Nanobody design against an Arm DNA-binding domain-containing protein

Target, an Arm DNA-binding domain-containing protein from Pseudomonadota (possibly a single domain of it): MLTDKRAKALKPTDKPVFDSKVTGLLLTPIKAGCKWILRFTSPVTRKRRDAGLGTYPEISIAEVRDKALAMRKLIDNGEDPIYQRHRDREVAAVAAAALTFEKAARQVHEELKPGWKNEKHAAQ

Starting nanobody, numbered sequentially along the chain: EVQLVESGGGLVQAGESLRLSCAASGSISGIYVMGWYRQPPGKQREGVAAITSFGTTVYAESVKGRFAISKANAKNTVYLQMNSLRPEDTAVYYCKVDQSRGSYWGQGTQVTVSS

A model of the two together, with the target as the first chain:
């Protein structure tokens, strides 16, 4: 089981530790601590991908589980969370406009729709 | 269907704090934006704060620095911490979820700030 005791004991030569509560969530040692990764199969590209979620202990076990769960929900609904994270700034800008005007609420719905375009990810 | 239940409203004195909660139940699919809107007495409903699926927050200018929106994804719950409350913050506060298929609203919770 992933715990603070186990996370603090990880050494640079150790293998990654998988979380038992969130599928695909792992902690892997790096030079200056440990890195959080969500490993998943993209429902869009059908490829295995790793999404970085920060470092331990800057991001606690509880915080990263909450972040990873949100990404798992996207995956379960056919979305690639890496692609959607890249669009997050645009979604936030539309959400900010919607706080002021009803017309902007329609724009939020359009921005939330799944992408139909054949866009490539930055890393192939 | 998504159902939203707000809680945490009430009567407080100016300068005090309240924390609103909005628990979502049912199917939340895809990416979303959750937020808080308020309707002051005799006025149109106005946006207060919103948070994206990835935790990016936005605020109306009138509440920046006083209000903080946050969420717990495991509980499907969004929170609004309201500090340094003023009488003009008196309103019915509504939770809203925006998704690609549409929007869902809560029933509202009354916040009353007296001088």
């Amino acid at each position: 089981m992933l715990t603070d005791k186990r996370a603090k004991a990880l050494k640079p030569t150790d293998k990654p530790v998988f979380d038992s509560k969130v599928t695909g969530l792992l902690l892997t040692p790096i030079k200056a601590g440990c890195k959080w990764i969500l490993r998943f199969t993209s429902p869009v590209t059908r490829k295995r991908r790793d999404a970085g979620l920060g470092t331990y202990p800057e991001i606690s076990i509880a915080e990263v589980r909450d972040k990873a769960l949100a990404m798992r929900k996207l995956i379960d609904n056919g979305e690639d969370p890496i692609y959607q994270r890249h669009r997050d700034r645009e979604v936030a800008a539309v959400a900010a406009a919607a706080l002021t005007f009803e017309k902007a609420a329609r724009q939020v719905h359009e921005e939330l729709k799944p992408g139909w375009k054949n866009e490539k990810h930055a890393a192939q | 269907e998504v159902q939203l239940v707000e809680s945490g409203g009430g009567l407080v004195q100016a300068g005090e704090s309240l924390r609103l909660s909005c628990a979502a139940s049912g199917s939340i699919s895809g990416i979303y934006v959750m937020g808080w809107y308020r309707q002051p007495p005799g006025k149109q409903r106005e946006g207060v704060a919103a948070i994206t699926s990835f935790g990016t927050t936005v605020y109306a200018e009138s509440v920046k620095g006083r209000f903080a929106i946050s969420k717990a994804n495991a509980k499907n719950t969004v929170y609004l911490q309201m500090n340094s409350l003023r009488p003009e913050d008196t309103a019915v506060y509504y939770c809203k979820v925006d998704q690609s298929r549409g929007s869902y609203w809560g029933q509202g919770t009354q916040v009353t700030v007296s001088s």

All structures and effects described here are computed predictions, and none has been checked by experiment.

1. The first candidate carries S100R in CDR3, where the starting serine rests against target L112 and K113. Predicted affinity falls sharply. No reliable binding pose emerges, so the new contacts are unknown, but a long, positively charged side chain may be hard to accommodate beside the target's lysine. The starting design remains the parent.

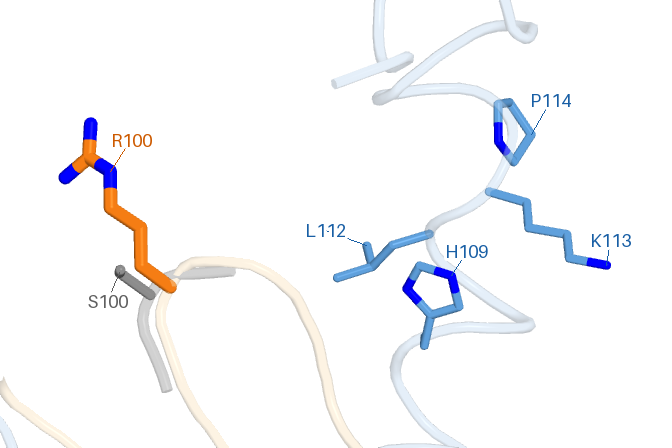
S100R near target L112 and K113, with the old side chain in gray, the new one in orange and target residues in blue. These views use one predicted model apiece and draw its polar contacts as dashes; some don't hold up in repeat predictions, and the text doesn't count them.

2. Y59W enlarges an aromatic CDR2 residue that only grazes target L99. Predicted binding is essentially unchanged. Tryptophan makes the same marginal contact, suggesting that the extra ring finds little target surface to cover. The swap is not kept.

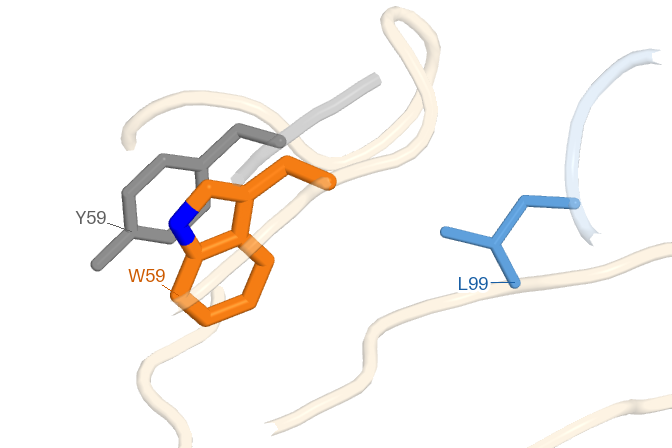
Y59W beside target L99.

3. T52P replaces a CDR2 threonine that hydrogen-bonds to target D88 and packs against A92 on the same helix. This candidate is expected to be a much weaker binder, and it has no dependable pose. Proline cannot donate a hydrogen bond to the aspartate and also restricts the backbone, either of which could unsettle the loop. The parent keeps T52.

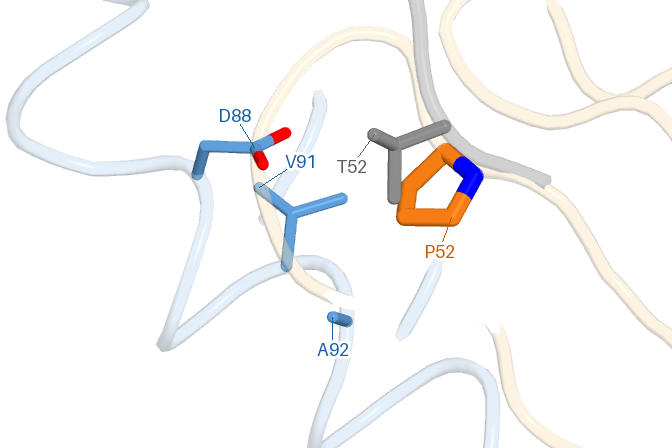
T52P with target D88, V91 and A92, the candidate overlaid on the parent's pose.

4. D98E/S100G alters two CDR3 residues. D98 hydrogen-bonds to target H109 and lies against V108, while S100 contacts target L112 and K113. The pair is predicted to impair binding and is dropped. Neither new residue holds a steady contact, and the pose shifts, costing binder I31 its packing on target L74 and binder G47 its backbone hydrogen bond with target L99. The longer acid may misplace its carboxylate, or glycine may loosen the loop; the two effects cannot be separated.

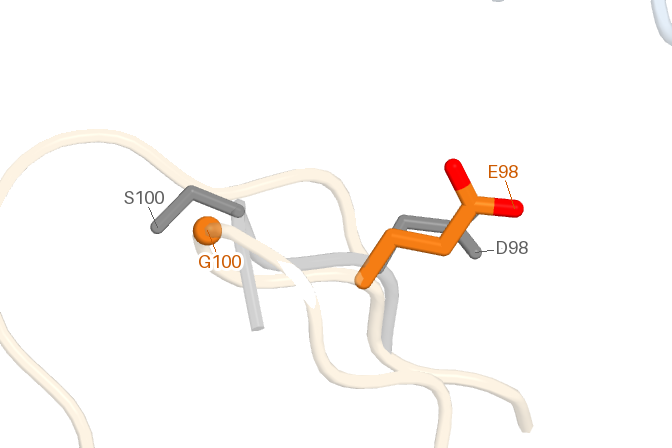
D98E/S100G with the parent overlaid on the new pose and no target residue near enough to draw.

5. S29R puts arginine in CDR1, at a serine that just brushes target N77. Predicted affinity rises, and this candidate becomes the parent. The arginine also makes only glancing contact with that asparagine, so the contacts do not explain the gain. Longer-range attraction to the target's acidic D76 and E79 is one possibility.

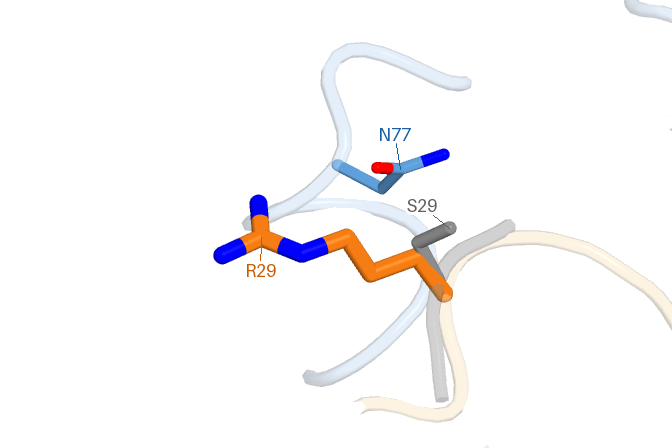
S29R beside target N77.

6. G30A/Y59W combines a CDR1 swap with the tryptophan of candidate 2. G30 lies in faint contact with target L74, N77 and E79, and Y59 with target L99. The result is expected to be a stronger binder, and both swaps enter the parent. A30 packs against target L74 and N77, while W59 stays peripheral. The rest of CDR1 trades roles: Y32 now packs on target L74 and E79 and hydrogen-bonds to the latter, whereas I31 leaves target L74, Q84 and L112. Since Y59W alone made no difference earlier, alanine is the likelier contributor, perhaps by adding a nonpolar contact and stiffening the loop.

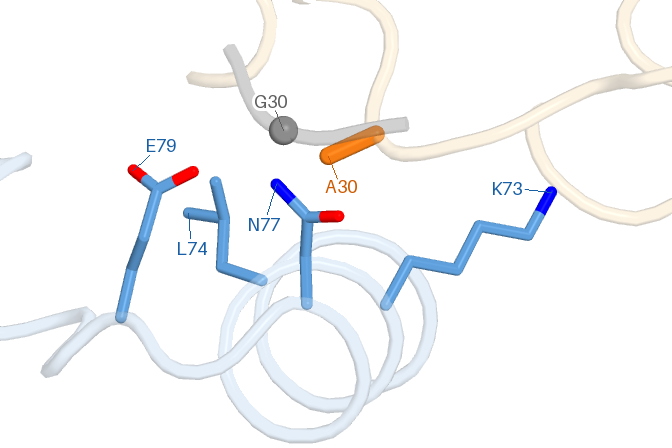
G30A among target K73, L74, N77 and E79.

7. A30S/Y32L changes two CDR1 residues, the alanine lying against target L74 and N77 and the tyrosine engaging target L74 and E79. Predicted affinity drops steeply, and the parent stands. S30 only skims target N77 and E79, and L32 retains just a faint contact with target V91. Leucine has no hydroxyl to offer the glutamate and serine is less suited than alanine to a hydrophobic neighbor, so both swaps may contribute.

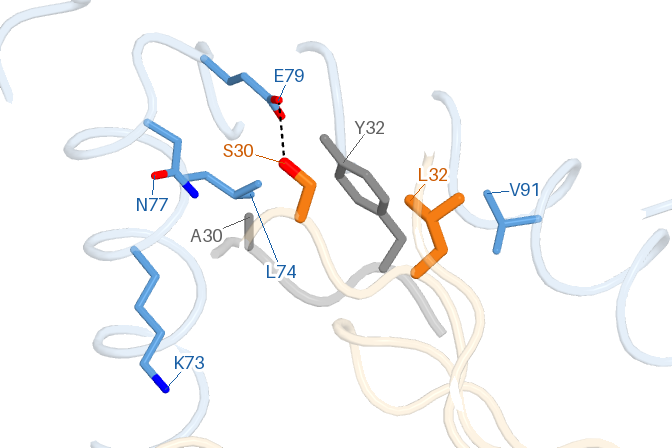
A30S/Y32L with target L74, N77, E79 and V91.

8. R29T/F54N/V58I/K96N spans all three CDRs. R29 grazes target N77, and K96 has no stable contact. In CDR2, F54 nestles among target M71, L74, Q84, R85 and D88, while V58 covers target A92, A95, A96 and L99. The combination is predicted to impair binding severely and is discarded. No credible pose is found. Replacing a well-surrounded aromatic ring with a small polar amide is a plausible cause, although no swap is isolated.

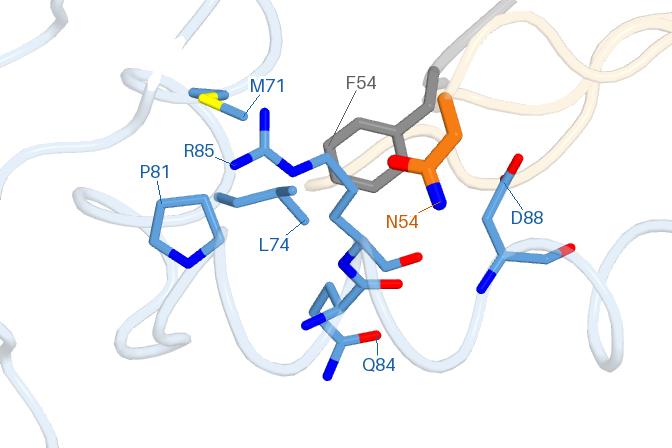
F54N among target M71, L74, Q84, R85 and D88, the candidate overlaid on the parent's pose.

9. A30S/W59Y replaces the alanine packed against target L74 and N77 and restores the original tyrosine at the edge of target L99. This candidate is expected to be a weaker binder than the parent, which is retained. S30 hydrogen-bonds to target N77 but no longer packs on L74, and binder Y32 loses that leucine too. Y59 stays marginal. Given the neutral exchange at position 59 in candidate 2, serine is the more probable cause: its hydrogen bond apparently does not compensate for alanine's nonpolar contact.

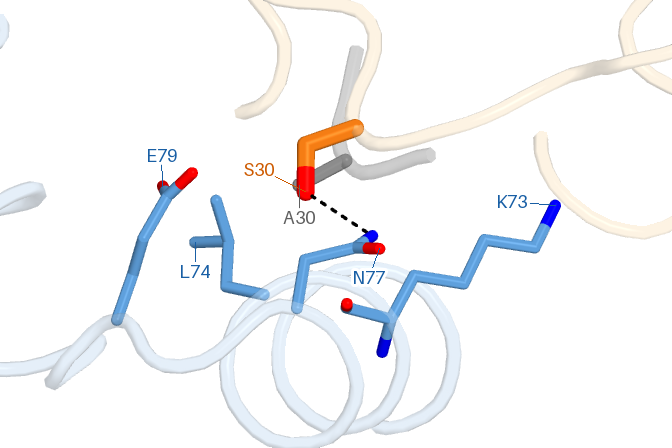
A30S near target K73, L74, N77 and E79.

10. S100R returns on the current parent, where the CDR3 serine lightly touches target N77 instead of lying against L112 and K113. Predicted affinity holds level, and the swap is not adopted. R100 forms a salt bridge with target E79, whose benefit may be offset by the cost of desolvating the charges and ordering a flexible side chain. The contrast with candidate 1 suggests that this arginine's effect depends on which part of the target the loop faces.

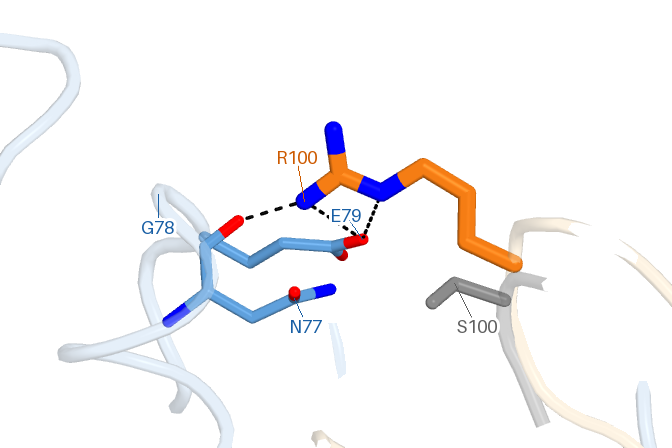
S100R near target N77, G78 and E79.

11. T56Y replaces the other CDR2 threonine that hydrogen-bonds to target D88 and packs against A92. Predicted affinity falls, so T56 stays. The tyrosine lies across target D88, R89 and A92 and hydrogen-bonds to R89, and the backbone of binder F54 gains a hydrogen bond to target D88. The bond from position 56 to the aspartate is gone, however, suggesting that a short, well-placed hydroxyl is worth more here than broader contact.

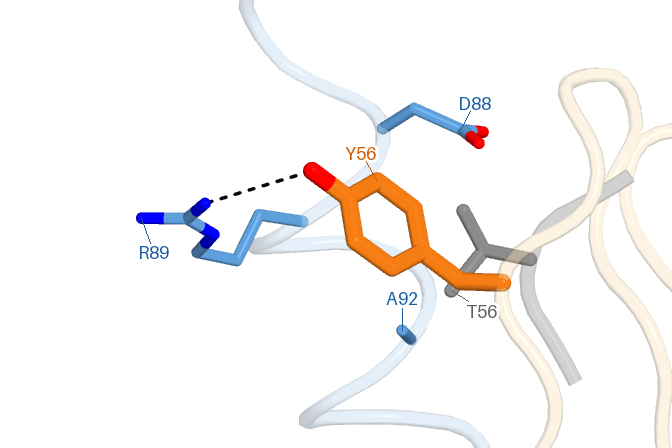
T56Y beside target D88, R89 and A92.

12. A30V adds bulk to the CDR1 residue that sits against target L74 and N77. Binding is predicted to stay about the same, and the parent keeps alanine. Valine packs on the same two residues, while binder Y32 loses its packing on target L74. The site appears to accept a somewhat larger nonpolar group without rewarding it.

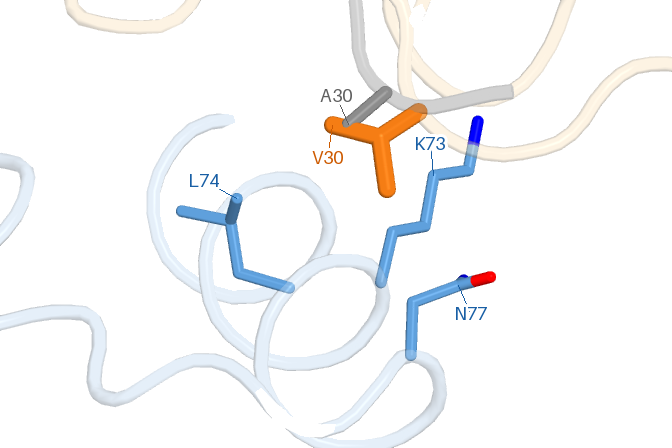
A30V beside target K73, L74 and N77.

13. A30S/V33S/T52R/T56F alters CDR1 and CDR2 together. A30 contacts target L74 and N77, and V33 contacts target A95. Both threonines hydrogen-bond to target D88 and pack on A92, with T52 also reaching target V91. The candidate is expected to be a far weaker binder and is set aside. Its pose is unresolved. Trading both small hydroxyl-bearing residues for bulky ones could disrupt the fit around the aspartate, but the two serines also remove nonpolar contacts and may share responsibility.

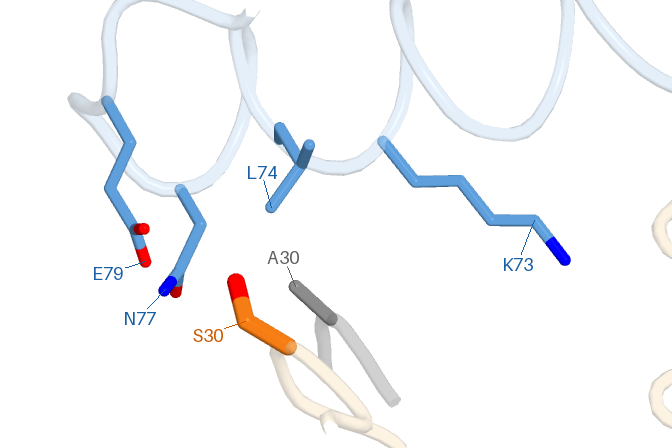
A30S near target K73, L74, N77 and E79, the candidate overlaid on the parent's pose.

14. R29K/A30M/F54S/S100D changes two residues in light contact with target N77 (R29 and S100), the alanine against target L74 and N77, and the phenylalanine surrounded by target M71, L74, Q84, R85 and D88. Predicted affinity falls a long way, leaving the parent in place. No convincing pose is obtained. As in candidate 8, loss of the F54 ring is a reasonable suspect, though methionine might crowd position 30 and D100 might repel target E79.

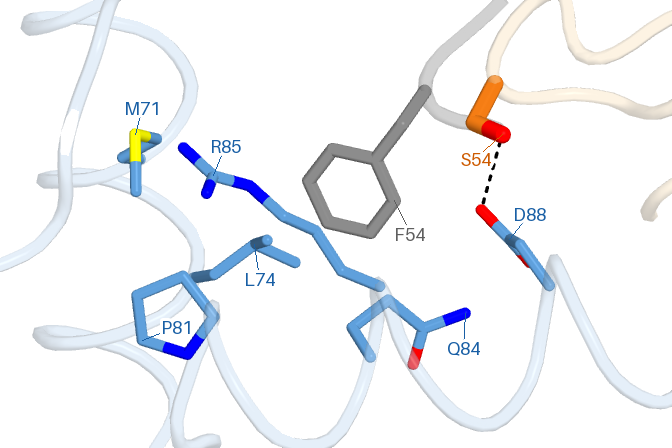
F54S among target M71, L74, P81, Q84, R85 and D88.

15. Q99L/S100R/G102S/S103I rewrites much of CDR3. Of the four parent residues, only S100 has even a slight contact, with target N77. The set is predicted to improve binding, and all four swaps are carried forward. In a shifted pose, R100 forms a salt bridge with target E79 and a hydrogen bond to Q84, despite lying near the like charge of target R87. I103 brushes target H109, while L99 and S102 of the binder make no lasting contact. Binder R29 now packs on target N77 and hydrogen-bonds to the backbone of D76, and binder V33 leaves target A95. Because S100R alone was neutral on this parent, the gain seems to need one or more of the other swaps, which may reshape the loop.

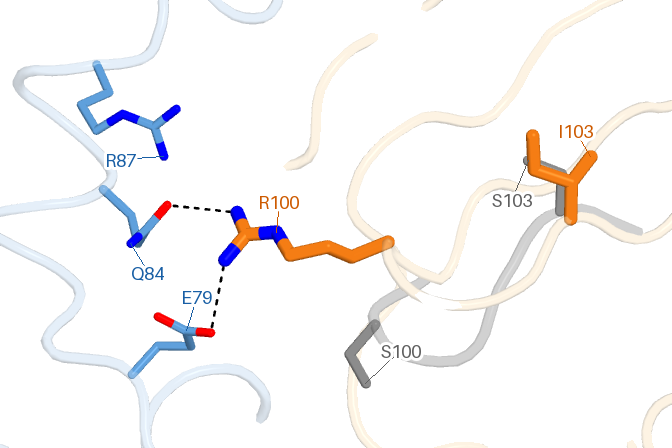
S100R and S103I with target E79, Q84 and R87, the parent overlaid on the new pose.

16. A50Y/I103T replaces a CDR2 alanine in faint contact with target A95 and L99 and the CDR3 isoleucine that brushes target H109. The candidate is expected to be a weaker binder and is not kept. Y50 packs against target A95 and L99, and T103 against target K117. The pose moves, with binder F54 gaining contact with target P81 and framework Y37 losing target L99. The new ring may displace existing packing, but its effect cannot be separated from that of I103T.

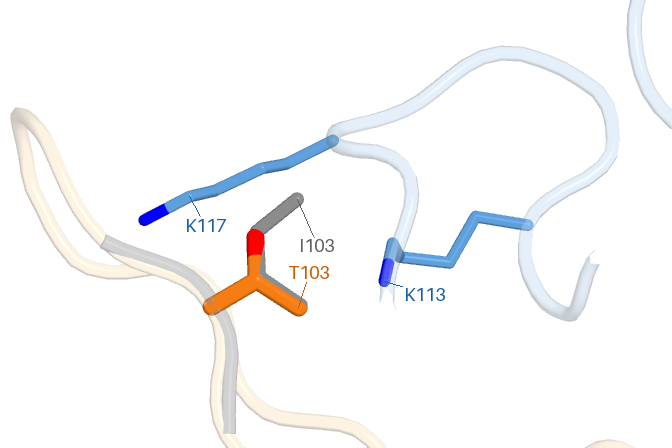
I103T near target K113 and K117, the parent overlaid on the new pose.

The best design overall is candidate 15, which carries S29R/G30A/Y59W/Q99L/S100R/G102S/S103I. It has a confidently modelled interface and is expected to be a much stronger binder than the starting nanobody.

Final sequence: EVQLVESGGGLVQAGESLRLSCAASGSIRAIYVMGWYRQPPGKQREGVAAITSFGTTVWAESVKGRFAISKANAKNTVYLQMNSLRPEDTAVYYCKVDLRRSIYWGQGTQVTVSS

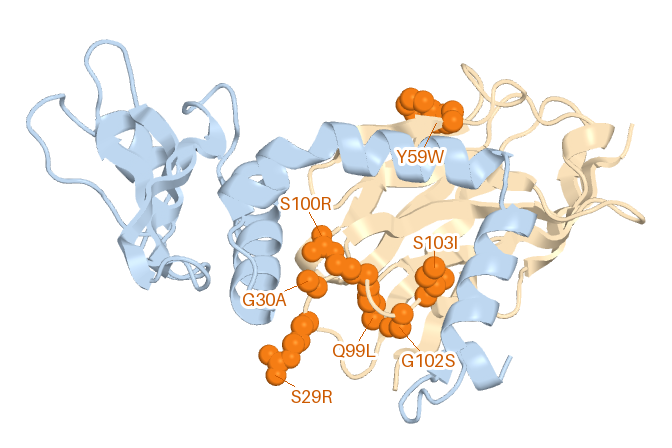
The final complex, with the target in pale blue, the binder in pale orange and side chains that differ from the start as orange spheres.

Against this largely helical site, the predictions favor keeping the CDR2 core. This means small hydrogen-bond donors at binder positions 52 and 56 for target D88, an aromatic ring at 54 against target M71, L74, Q84 and R85, and a compact hydrophobic residue at 58 over target A92, A95, A96 and L99. The evidence for 54 and 58 rests on contacts and combined swaps only. In CDR1, they favor arginine at 29, a small nonpolar residue at 30 against target L74 and N77, and tyrosine at 32 to hydrogen-bond with target N77 and E79. R100 pairs with target E79 but is favored only as part of the revised CDR3, while position 59 appears to accept tyrosine or tryptophan.

The framework, which was never varied, also carries the modelled interface. Its N73 and N76 hydrogen-bond to the target's D66 and K73 region, Y37 and G47 hold target L99, and R45 and W105 meet target E102.

The predictions disfavor proline at binder position 52, tyrosine at 56, and arginine at 100 when the loop faces target K113. With less certainty, they also disfavor serine at 30, leucine at 32, added bulk at 50 and small polar residues at 54. Extra contacts alone are no guide, as several candidates gain them without any rise in predicted affinity.